# Designing a minibinder against a DinB family protein

A leucine on a surface strand sits at the middle of this site on a DinB family protein from Flavobacteriaceae. Near it lie another leucine, a proline, exposed backbone groups and several positively charged side chains.

Target sequence: MKVTSLSPSEYPEFYKTYIDKVPTDLDLLEALEKGRTTVLDAFKSIPEAKLSWRYASGKWTIKEVFQHIIDTERVFSYRCFRISRRDKTNLPGFEQDDFVATSNANEKSLDDLIEAYEAVRRNTMVLLKEMSETEFKHLGLVSGNPMSARAAAFVIVGHEIHHLQVLQQKYL

Starting binder, 80 residues: SKAEEKRLEGFSSAQFEREIRNIIKSIQRIKRLIARLSAMGDEDAKELVESAKELLAAQQKKLALHRRMYGKNKARRAAQ

Predicted structure:
Amino acid sequence: MKVTSLSPSEYPEFYKTYIDKVPTDLDLLEALEKGRTTVLDAFKSIPEAKLSWRYASGKWTIKEVFQHIIDTERVFSYRCFRISRRDKTNLPGFEQDDFVATSNANEKSLDDLIEAYEAVRRNTMVLLKEMSETEFKHLGLVSGNPMSARAAAFVIVGHEIHHLQVLQQKYL
Amino acid sequence: SKAEEKRLEGFSSAQFEREIRNIIKSIQRIKRLIARLSAMGDEDAKELVESAKELLAAQQKKLALHRRMYGKNKARRAAQ
């Protein structure tokens, strides 16, 4: 399925900025595989000395940006999973700054971050390949807002594209 | 469910009021979603509407439970 199949009613307005970044010519699984290659190429090209650099006081390091990409995929893959299974529980939000602050990202090697990213992406891919068209269209609640399982999956795609853009614009 | 009732037994009046308000907001959002999708009429929209109706029913049951448990809490405090 392509992101153009998504109705704007399937996700809260505040995820629109991520949904709008999803390539319209790629299926969901194709977009995730292209995203994996693009993210890995981008972070592998950064010199070791720069990985702990912040472009301004109070901003994340490059490692912390990568950690945030990983954390966000864990959260949205989990949301996609629960919603696809008809779980009607109101799923909580998450405080991304608190997650980054507690991650110890700056003490991790690039290889550790890459290993985590690839493991999380493989888990996402296995989940999505097992889902039916009907399961993708199931609706649940995220912070009191209705969201489809497929919308949660597409946020993973758009969110990492967003942070690659921030990386290119502010860090590189 | 009995697990949800047990969780709610420990709620303060402020927690009940906040959760009830939030459930009502969620119900309103789901109703608007159903209205928008129903106007589209394609097969995808029909499946989304059916899922949204299930979500609505679940939230209406949750609201009813929360209101009942809040009433029990008020009755217990008045008797003390």
């Amino acid at each position: 399925m392509k992101v153009t199949s998504l109705s704007p009613s399937e996700y809260p307005e505040f995820y629109k900025t991520y949904i709008d970044k999803v390539p319209t010519d790629l299926d969901l699984l194709e977009a995730l595989e292209k995203g994996r290659t693009t993210v890995l190429d981008a972070f592998k090209s950064i010199p070791e000395a720069k990985l702990s650099w912040r472009y301004a006081s109070g901003k994340w390091t490059i490692k912390e940006v990568f950690q945030h990409i990983i954390d966000t995929e864990r959260v949205f893959s989990y949301r996609c999973f629960r919603i696809s299974r008809r779980d009607k529980t109101n799923l909580p939000g998450f405080e991304q700054d608190d997650f980054v602050a507690t991650s110890n990202a700056n003490e991790k090697s690039l290889d550790d971050l890459i290993e985590a990213y690839e493991a999380v992406r493989r888990n996402t891919m296995v989940l999505l390949k097992e889902m039916s068209e009907t399961e993708f269209k199931h609706l649940g609640l995220v912070s009191g807002n209705p969201m489809s399982a497929r919308a949660a999956a597409f946020v993973i795609v758009g969110h990492e594209i967003h942070h690659l853009q921030v990386l290119q614009q502010k860090y590189l | 469910s009995k697990a949800e009732e047990k969780r709610l037994e420990g709620f303060s009046s402020a927690q009940f009021e906040r959760e009830i308000r939030n459930i009502i907001k969620s119900i309103q959002r789901i109703k608007r979603l159903i209205a928008r999708l129903s106007a589209m009429g394609d097969e995808d929209a029909k499946e989304l509407v059916e899922s949204a109706k299930e979500l609505l029913a679940a939230q209406q049951k949750k609201l009813a439970l929360h209101r009942r448990m809040y009433g029990k809490n008020k009755a217990r405090r008045a008797a003390q």

Every structure and outcome here comes from computation, not from measurement.

The binder's helix 2 runs past target Leu141, Gly144, Pro146 and Ser9. Helix 3 crosses that central leucine, target Leu139, and places acidic side chains beside target Arg86, Lys88, Lys137 and Arg150. Each candidate modifies the working design, meaning the best so far, and is compared with it. Substitutions carry forward only where stated, and residues belong to the binder unless marked as the target's.

## Along the target's strands

Assume R29Y and L33V are introduced. Is binding predicted to drop?

Result: No, it is predicted to rise greatly, and this becomes the working design. On helix 2, Tyr29 keeps arginine's contact with target Pro146 but gives up its hydrogen bonds to target Gly144 and Asn145. Val33 still meets target Ser9 and Pro146 but no longer reaches target Leu139. The shorter side chain may fit more easily, though the contacts do not explain so large a gain, and neither substitution is tested alone.

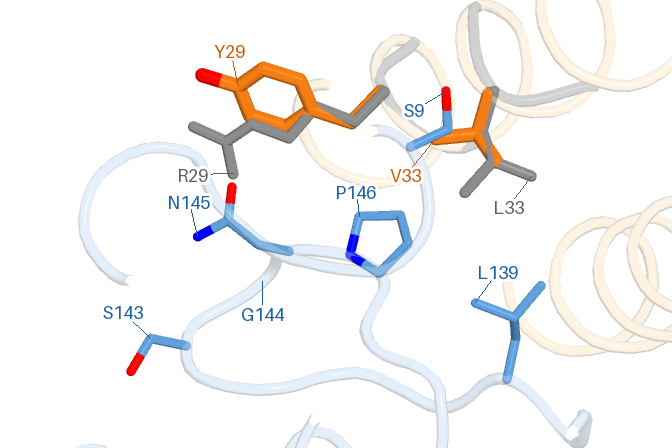
R29Y and L33V near target Ser9, Asn145 and Pro146, with old side chains gray, new ones orange and target residues blue. Each close-up shows one of several predicted models, with close polar atoms joined by dashes; the text counts only contacts that most of the models share.

Do N22D and S26A cost us anything in binding?

Result: No cost; predicted binding holds about level. Position 22 makes no lasting contact in either form. Ala26 loses serine's hydrogen bond to the backbone of target Gly144 but stays against target Leu141, which Ile30 now also touches. That bond appears dispensable, or else offset by the new packing.

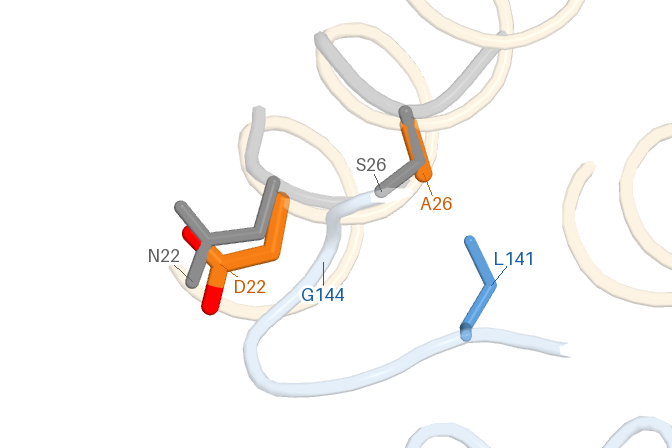
S26A and N22D, with target Leu141 and Gly144.

If we introduce S51A and E54F, does binding go down?

Result: Yes, it is predicted to drop sharply. On helix 3, Ala51 lacks the hydroxyl that bonds serine to the backbone of target Leu139. Phe54 lies against target Arg86 and Lys88 but cannot replace glutamate's salt bridge to that arginine. Nonpolar contact seems a poor exchange for these polar interactions, though either substitution could dominate.

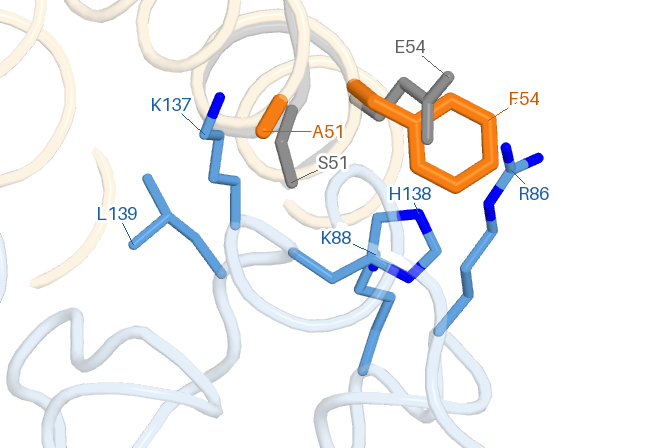
S51A and E54F, with target Arg86, Lys88, His138 and Leu139.

Would the binder bind better or worse after K25E, Y29N, N73D and A78L?

Result: Neither; it is expected to be similar. Positions 25, 73 and 78 stay out of the interface. Asn29 trades tyrosine's packing against target Pro146 for hydrogen bonds to target Asn145 and the backbone of target Gly144. Ser26 loses its own bond to that backbone while Ile30 gains nonpolar contacts, so the changes may balance.

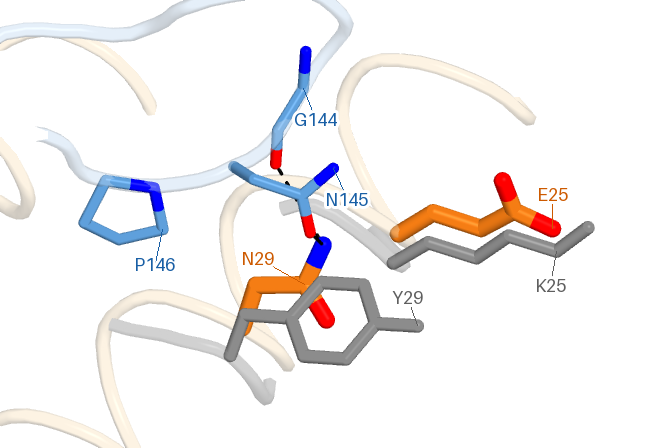
Y29N and K25E, with target Gly144, Asn145 and Pro146.

## Around the central leucine

Is the effect of E47Q and S51E on affinity positive, negative or null?

Result: Negative, in the prediction. Neutral Gln47 loses the salt bridge to target Lys137. Glu51 keeps the backbone hydrogen bond and adds salt bridges to target Arg86 and Lys88, but Leu48 loses contact with target Lys137 and Leu139. The new charge pairs apparently do not repay what is disturbed.

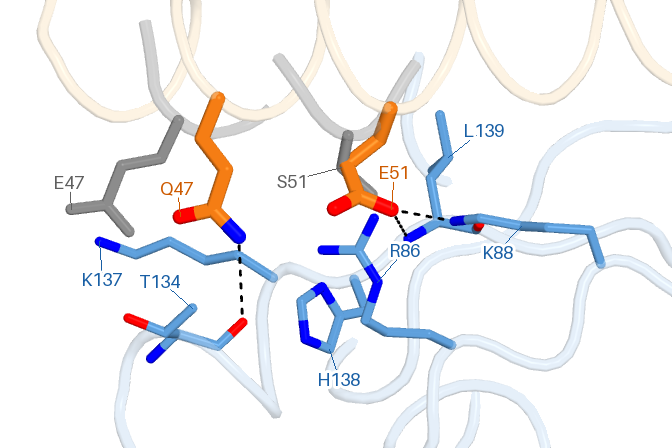
S51E and E47Q, with target Arg86, Lys88, Lys137 and Leu139.

Assume V33M, M40H, S51T and Q59Y are introduced. Is binding predicted to drop?

Result: Yes, it is predicted to drop. Thr51 lacks serine's bond to the backbone of target Leu139, and His40 loses methionine's contact with target Ser7. Met33 stretches to target Glu10 and Leu139, while Tyr59 adds a bond to the backbone of target Asn90. The losses may outweigh these additions, but no single cause is isolated.

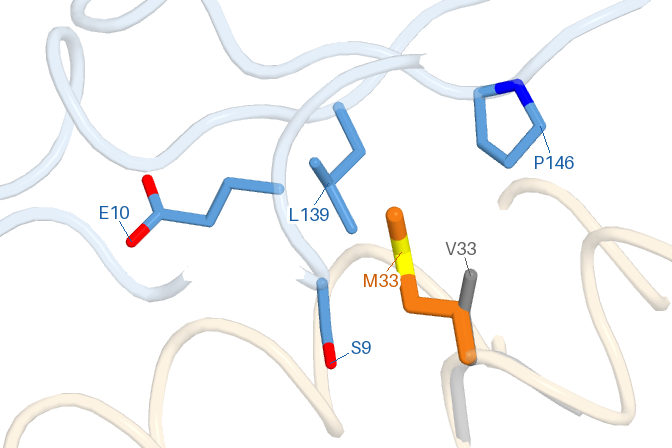
V33M, with target Ser9, Glu10, Leu139 and Pro146.

Do L48D, S51N, A52S and L55E cost us anything in binding?

Result: Yes, predicted binding suffers badly, and no reliable bound arrangement emerges. In the working design, Leu48 and Leu55 flank target Leu139, with Leu55 also covering target Gly140 and Leu141. Burying carboxylates against this nonpolar surface is probably costly, although there are no trustworthy new contacts to inspect.

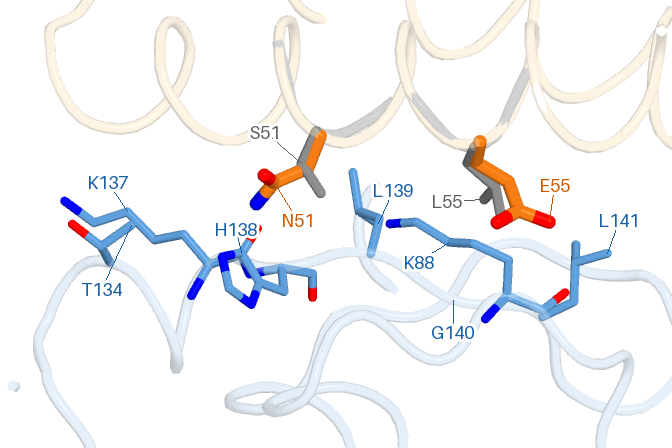
L55E and S51N laid onto the earlier design's pose, with target Lys88, Leu139 and Leu141.

If we introduce E47Q and A52Y, does binding go down?

Result: Yes, the computed binding falls. Gln47 turns the salt bridge with target Lys137 into a neutral hydrogen bond. Where Ala52 only grazes target Leu139, Tyr52 presses against it and reaches target Ser9 and Pro146. Meanwhile Ser26, Val33 and Leu37 all lose contacts, suggesting that the ring crowds out helix 2.

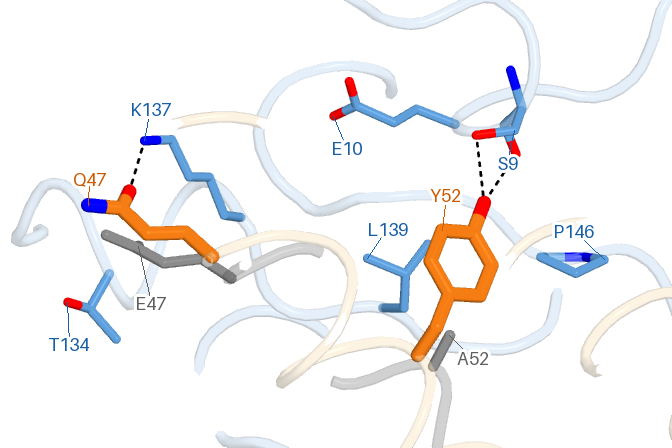
A52Y and E47Q, with target Ser9, Lys137, Leu139 and Pro146.

Would the binder bind better or worse after S26Y and A52D?

Result: Far worse, as modelled, and the binder cannot be placed with confidence. Ser26 ordinarily sits close against target Leu141 and Gly144, where tyrosine may lack room. Asp52 would bring a charge beside nonpolar target Leu139. Either could disrupt the fit.

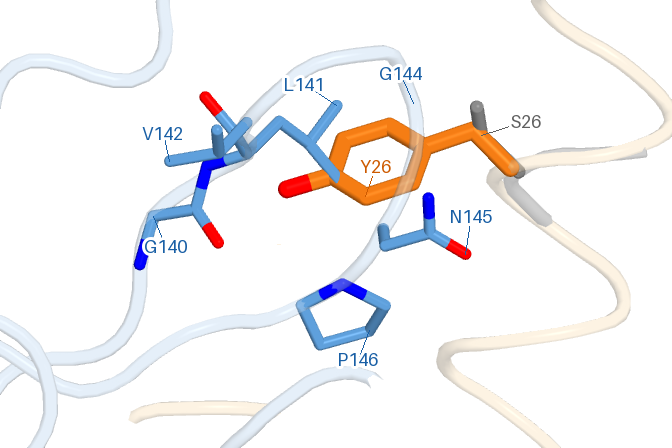
S26Y laid onto the earlier design's pose, with target Leu141, Gly144 and Pro146.

Is the effect of S26W, S51E, E54W and L55E on affinity positive, negative or null?

Result: It is predicted to be strongly negative, with no dependable model of the complex. This candidate removes the acid paired with target Arg86, puts a charge where Leu55 covers the target's leucines, and places a large ring at position 26. Each is a plausible liability, and their effects cannot be separated from that of Glu51.

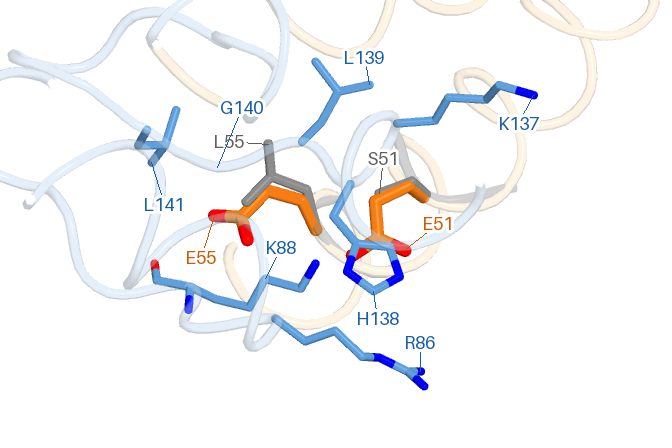
L55E and S51E laid onto the earlier design's pose, with target Arg86, Lys88, Leu139 and Leu141.

## The flanks of the site

Assume V33Y, R36H, M40N and E47F are introduced. Is binding predicted to drop?

Result: Yes, it is predicted to drop steeply. Tyr33 and His36 gain hydrogen bonds to target Ser9, but Asn40 loses the contact with target Ser7. Phe47 rests against target Lys137 without a salt bridge, and Asp44 and Leu48 no longer pack against that lysine. Poorer pairing around this positive charge may contribute.

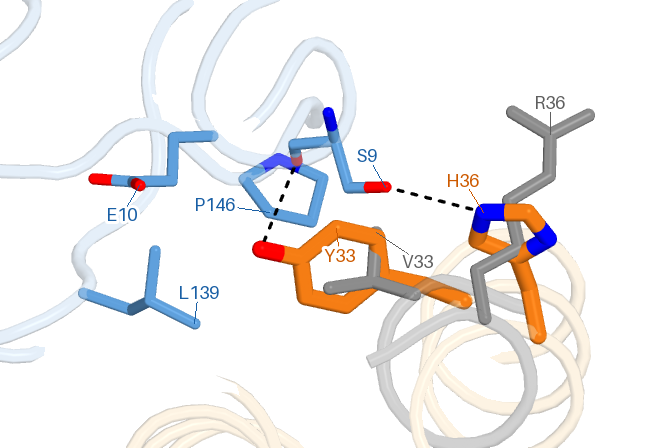
V33Y and R36H, with target Ser9, Leu139 and Pro146.

Do S26A, Y29N, E50A and A52G cost us anything in binding?

Result: No, predicted binding improves, and this becomes the working design. Asn29 bonds to target Asn145 and the backbone of target Gly144 while keeping contact with target Pro146. Ala26 gives up serine's hydrogen bond but nestles against target Leu141 and Gly144, and Ile30 gains packing. Position 50 remains out of contact, and Gly52, like alanine, only brushes target Leu139. S26A and Y29N each appear in earlier, level candidates, so the gain may come from pairing them or from the other substitutions.

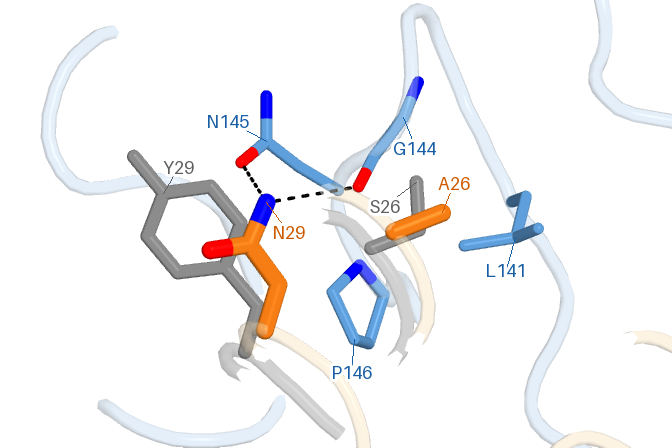
Y29N and S26A, with target Leu141, Gly144, Asn145 and Pro146.

If we introduce E54K and Q59D, does binding go down?

Result: Yes, it is expected to fall. Lys54 replaces salt bridges to target Arg86 and Lys88 with a positive charge near the arginine, which probably repels it. The shorter Asp59 loses glutamine's bond to the backbone of target Lys88 and most of its contact with target Leu141.

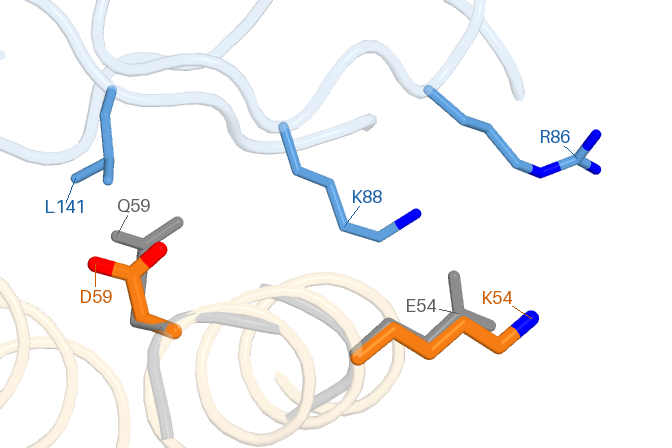
Q59D and E54K, with target Arg86, Lys88 and Leu141.

## Around the binder's surface

Would the binder bind better or worse after E9R and A79L?

Result: Neither; predicted binding is similar. Position 9 on helix 1 and position 79 at the end of helix 3 make no stable contact before or after, which likely explains why even a charge reversal is tolerated.

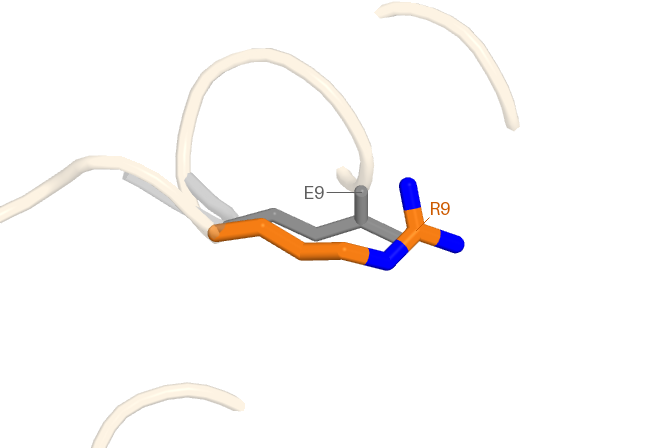
Close-up of E9R on the binder.

Is the effect of F11L and E17D on affinity positive, negative or null?

Result: Essentially null, as computed. Position 11 in a loop and position 17 on helix 2 keep their general chemistry, and neither engages the target in either form.

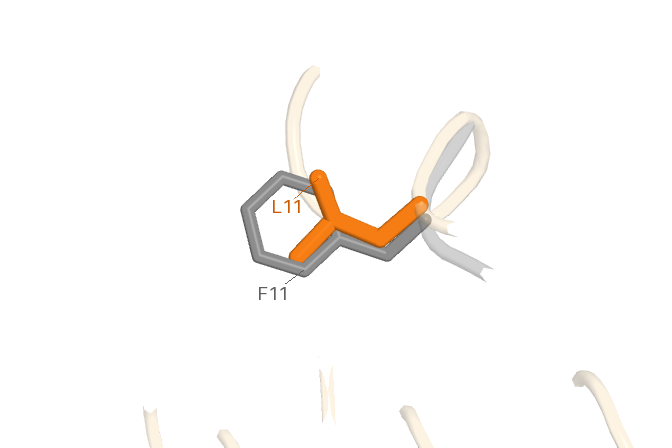
Close-up of F11L on the binder.

## The contact faces of helices 2 and 3

Assume A26S, N29S, E47D and A58G are introduced. Is binding predicted to drop?

Result: Yes, a drop is predicted. Ser26 regains its backbone bond to target Gly144, but Ser29 loses asparagine's bonds to target Gly144 and Asn145. Asp47 preserves the salt bridge. Gly58 no longer touches target Lys88, and Gln59 loses its bond to that residue's backbone. Shorter side chains may loosen both helices' hold.

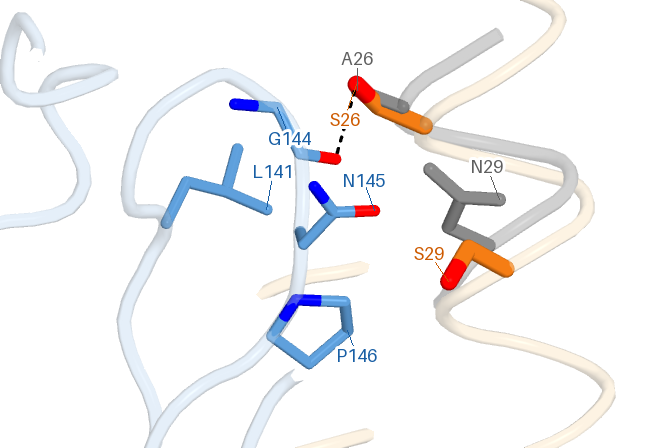
N29S and A26S, with target Leu141, Gly144, Asn145 and Pro146.

Do V33I and R36E cost us anything in binding?

Result: No cost; modelled binding stays about the same. Ile33, branched like valine, keeps the contacts with target Ser9 and Pro146. Glu36 forms a hydrogen bond to target Ser9, which arginine only skims, without evident benefit.

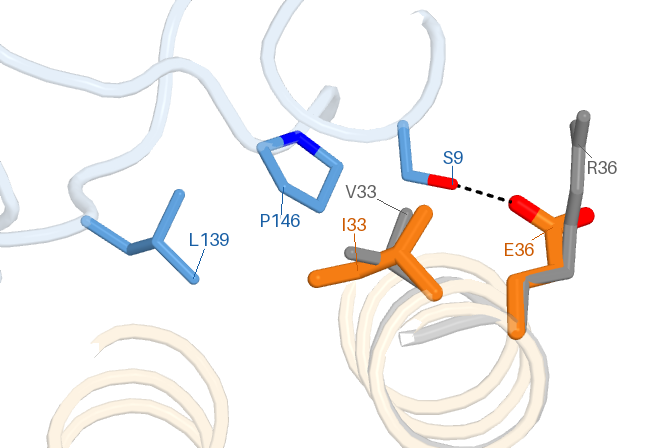
V33I and R36E, with target Ser9, Leu139 and Pro146.

If we introduce V33P, R36V, E47D and L48F, does binding go down?

Result: Yes, it is predicted to fall a long way. Pro33 loses valine's contact with target Ser9, and Asn29, Ile30 and Met40 also lose packing, consistent with proline distorting helix 2. Val36 remains marginal, Asp47 retains the salt bridge, and Phe48 keeps leucine's partners while adding target Arg150. Proline is a plausible cause, but it is not isolated.

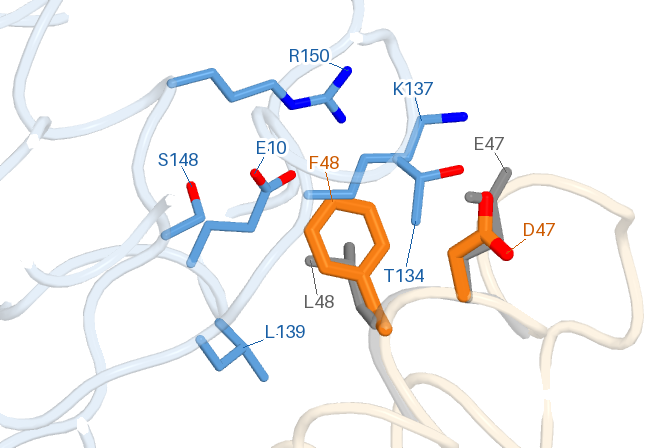
L48F and E47D, with target Glu10, Lys137, Leu139 and Arg150.

## What this target wants from a binder

The best design overall carries S26A, R29N, L33V, E50A and A52G. It is predicted to bind far better than the start, with a confidently modelled interface.

Final sequence: SKAEEKRLEGFSSAQFEREIRNIIKAIQNIKRVIARLSAMGDEDAKELVASGKELLAAQQKKLALHRRMYGKNKARRAAQ

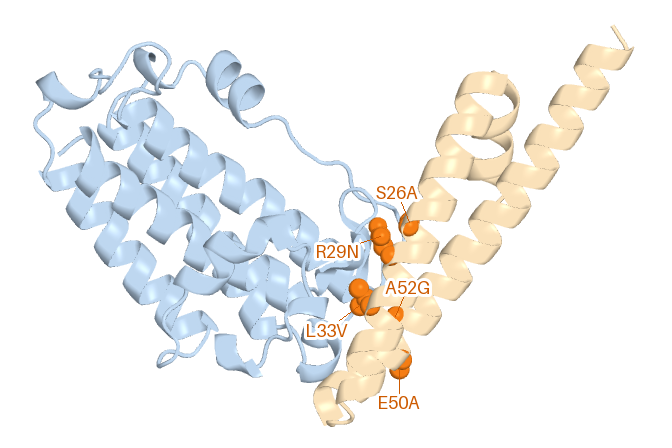
The whole final complex, with the target pale blue, the binder pale orange and side chains that differ from the start as orange spheres.

Because substitutions come in groups, preferences at single positions are inferences. On helix 3, the predictions favor nonpolar Leu48 and Leu55 around target Leu139, with Ser51 bonding to its backbone and glycine or alanine at 52. They favor acids around this core: Asp44 and Glu47 facing target Lys137, Asp44 also pairing with target Arg150, and Glu54 facing target Arg86 and Lys88. Ala58 and Gln59 complete the contact with target Lys88.

On helix 2, they favor a small residue at 26, asparagine at 29 for target Gly144 and Asn145, and valine or isoleucine at 33. Ile30 covers target Leu141 and Pro146, while Leu37 and Met40 meet target Ser9 and Ser7.

The predictions argue against charges at 48 or 55, large rings at 26 or 52, removal of the acids at 47 or 54, and proline or long side chains at 33. Added contacts offer little predicted benefit when they come at the expense of the existing fit.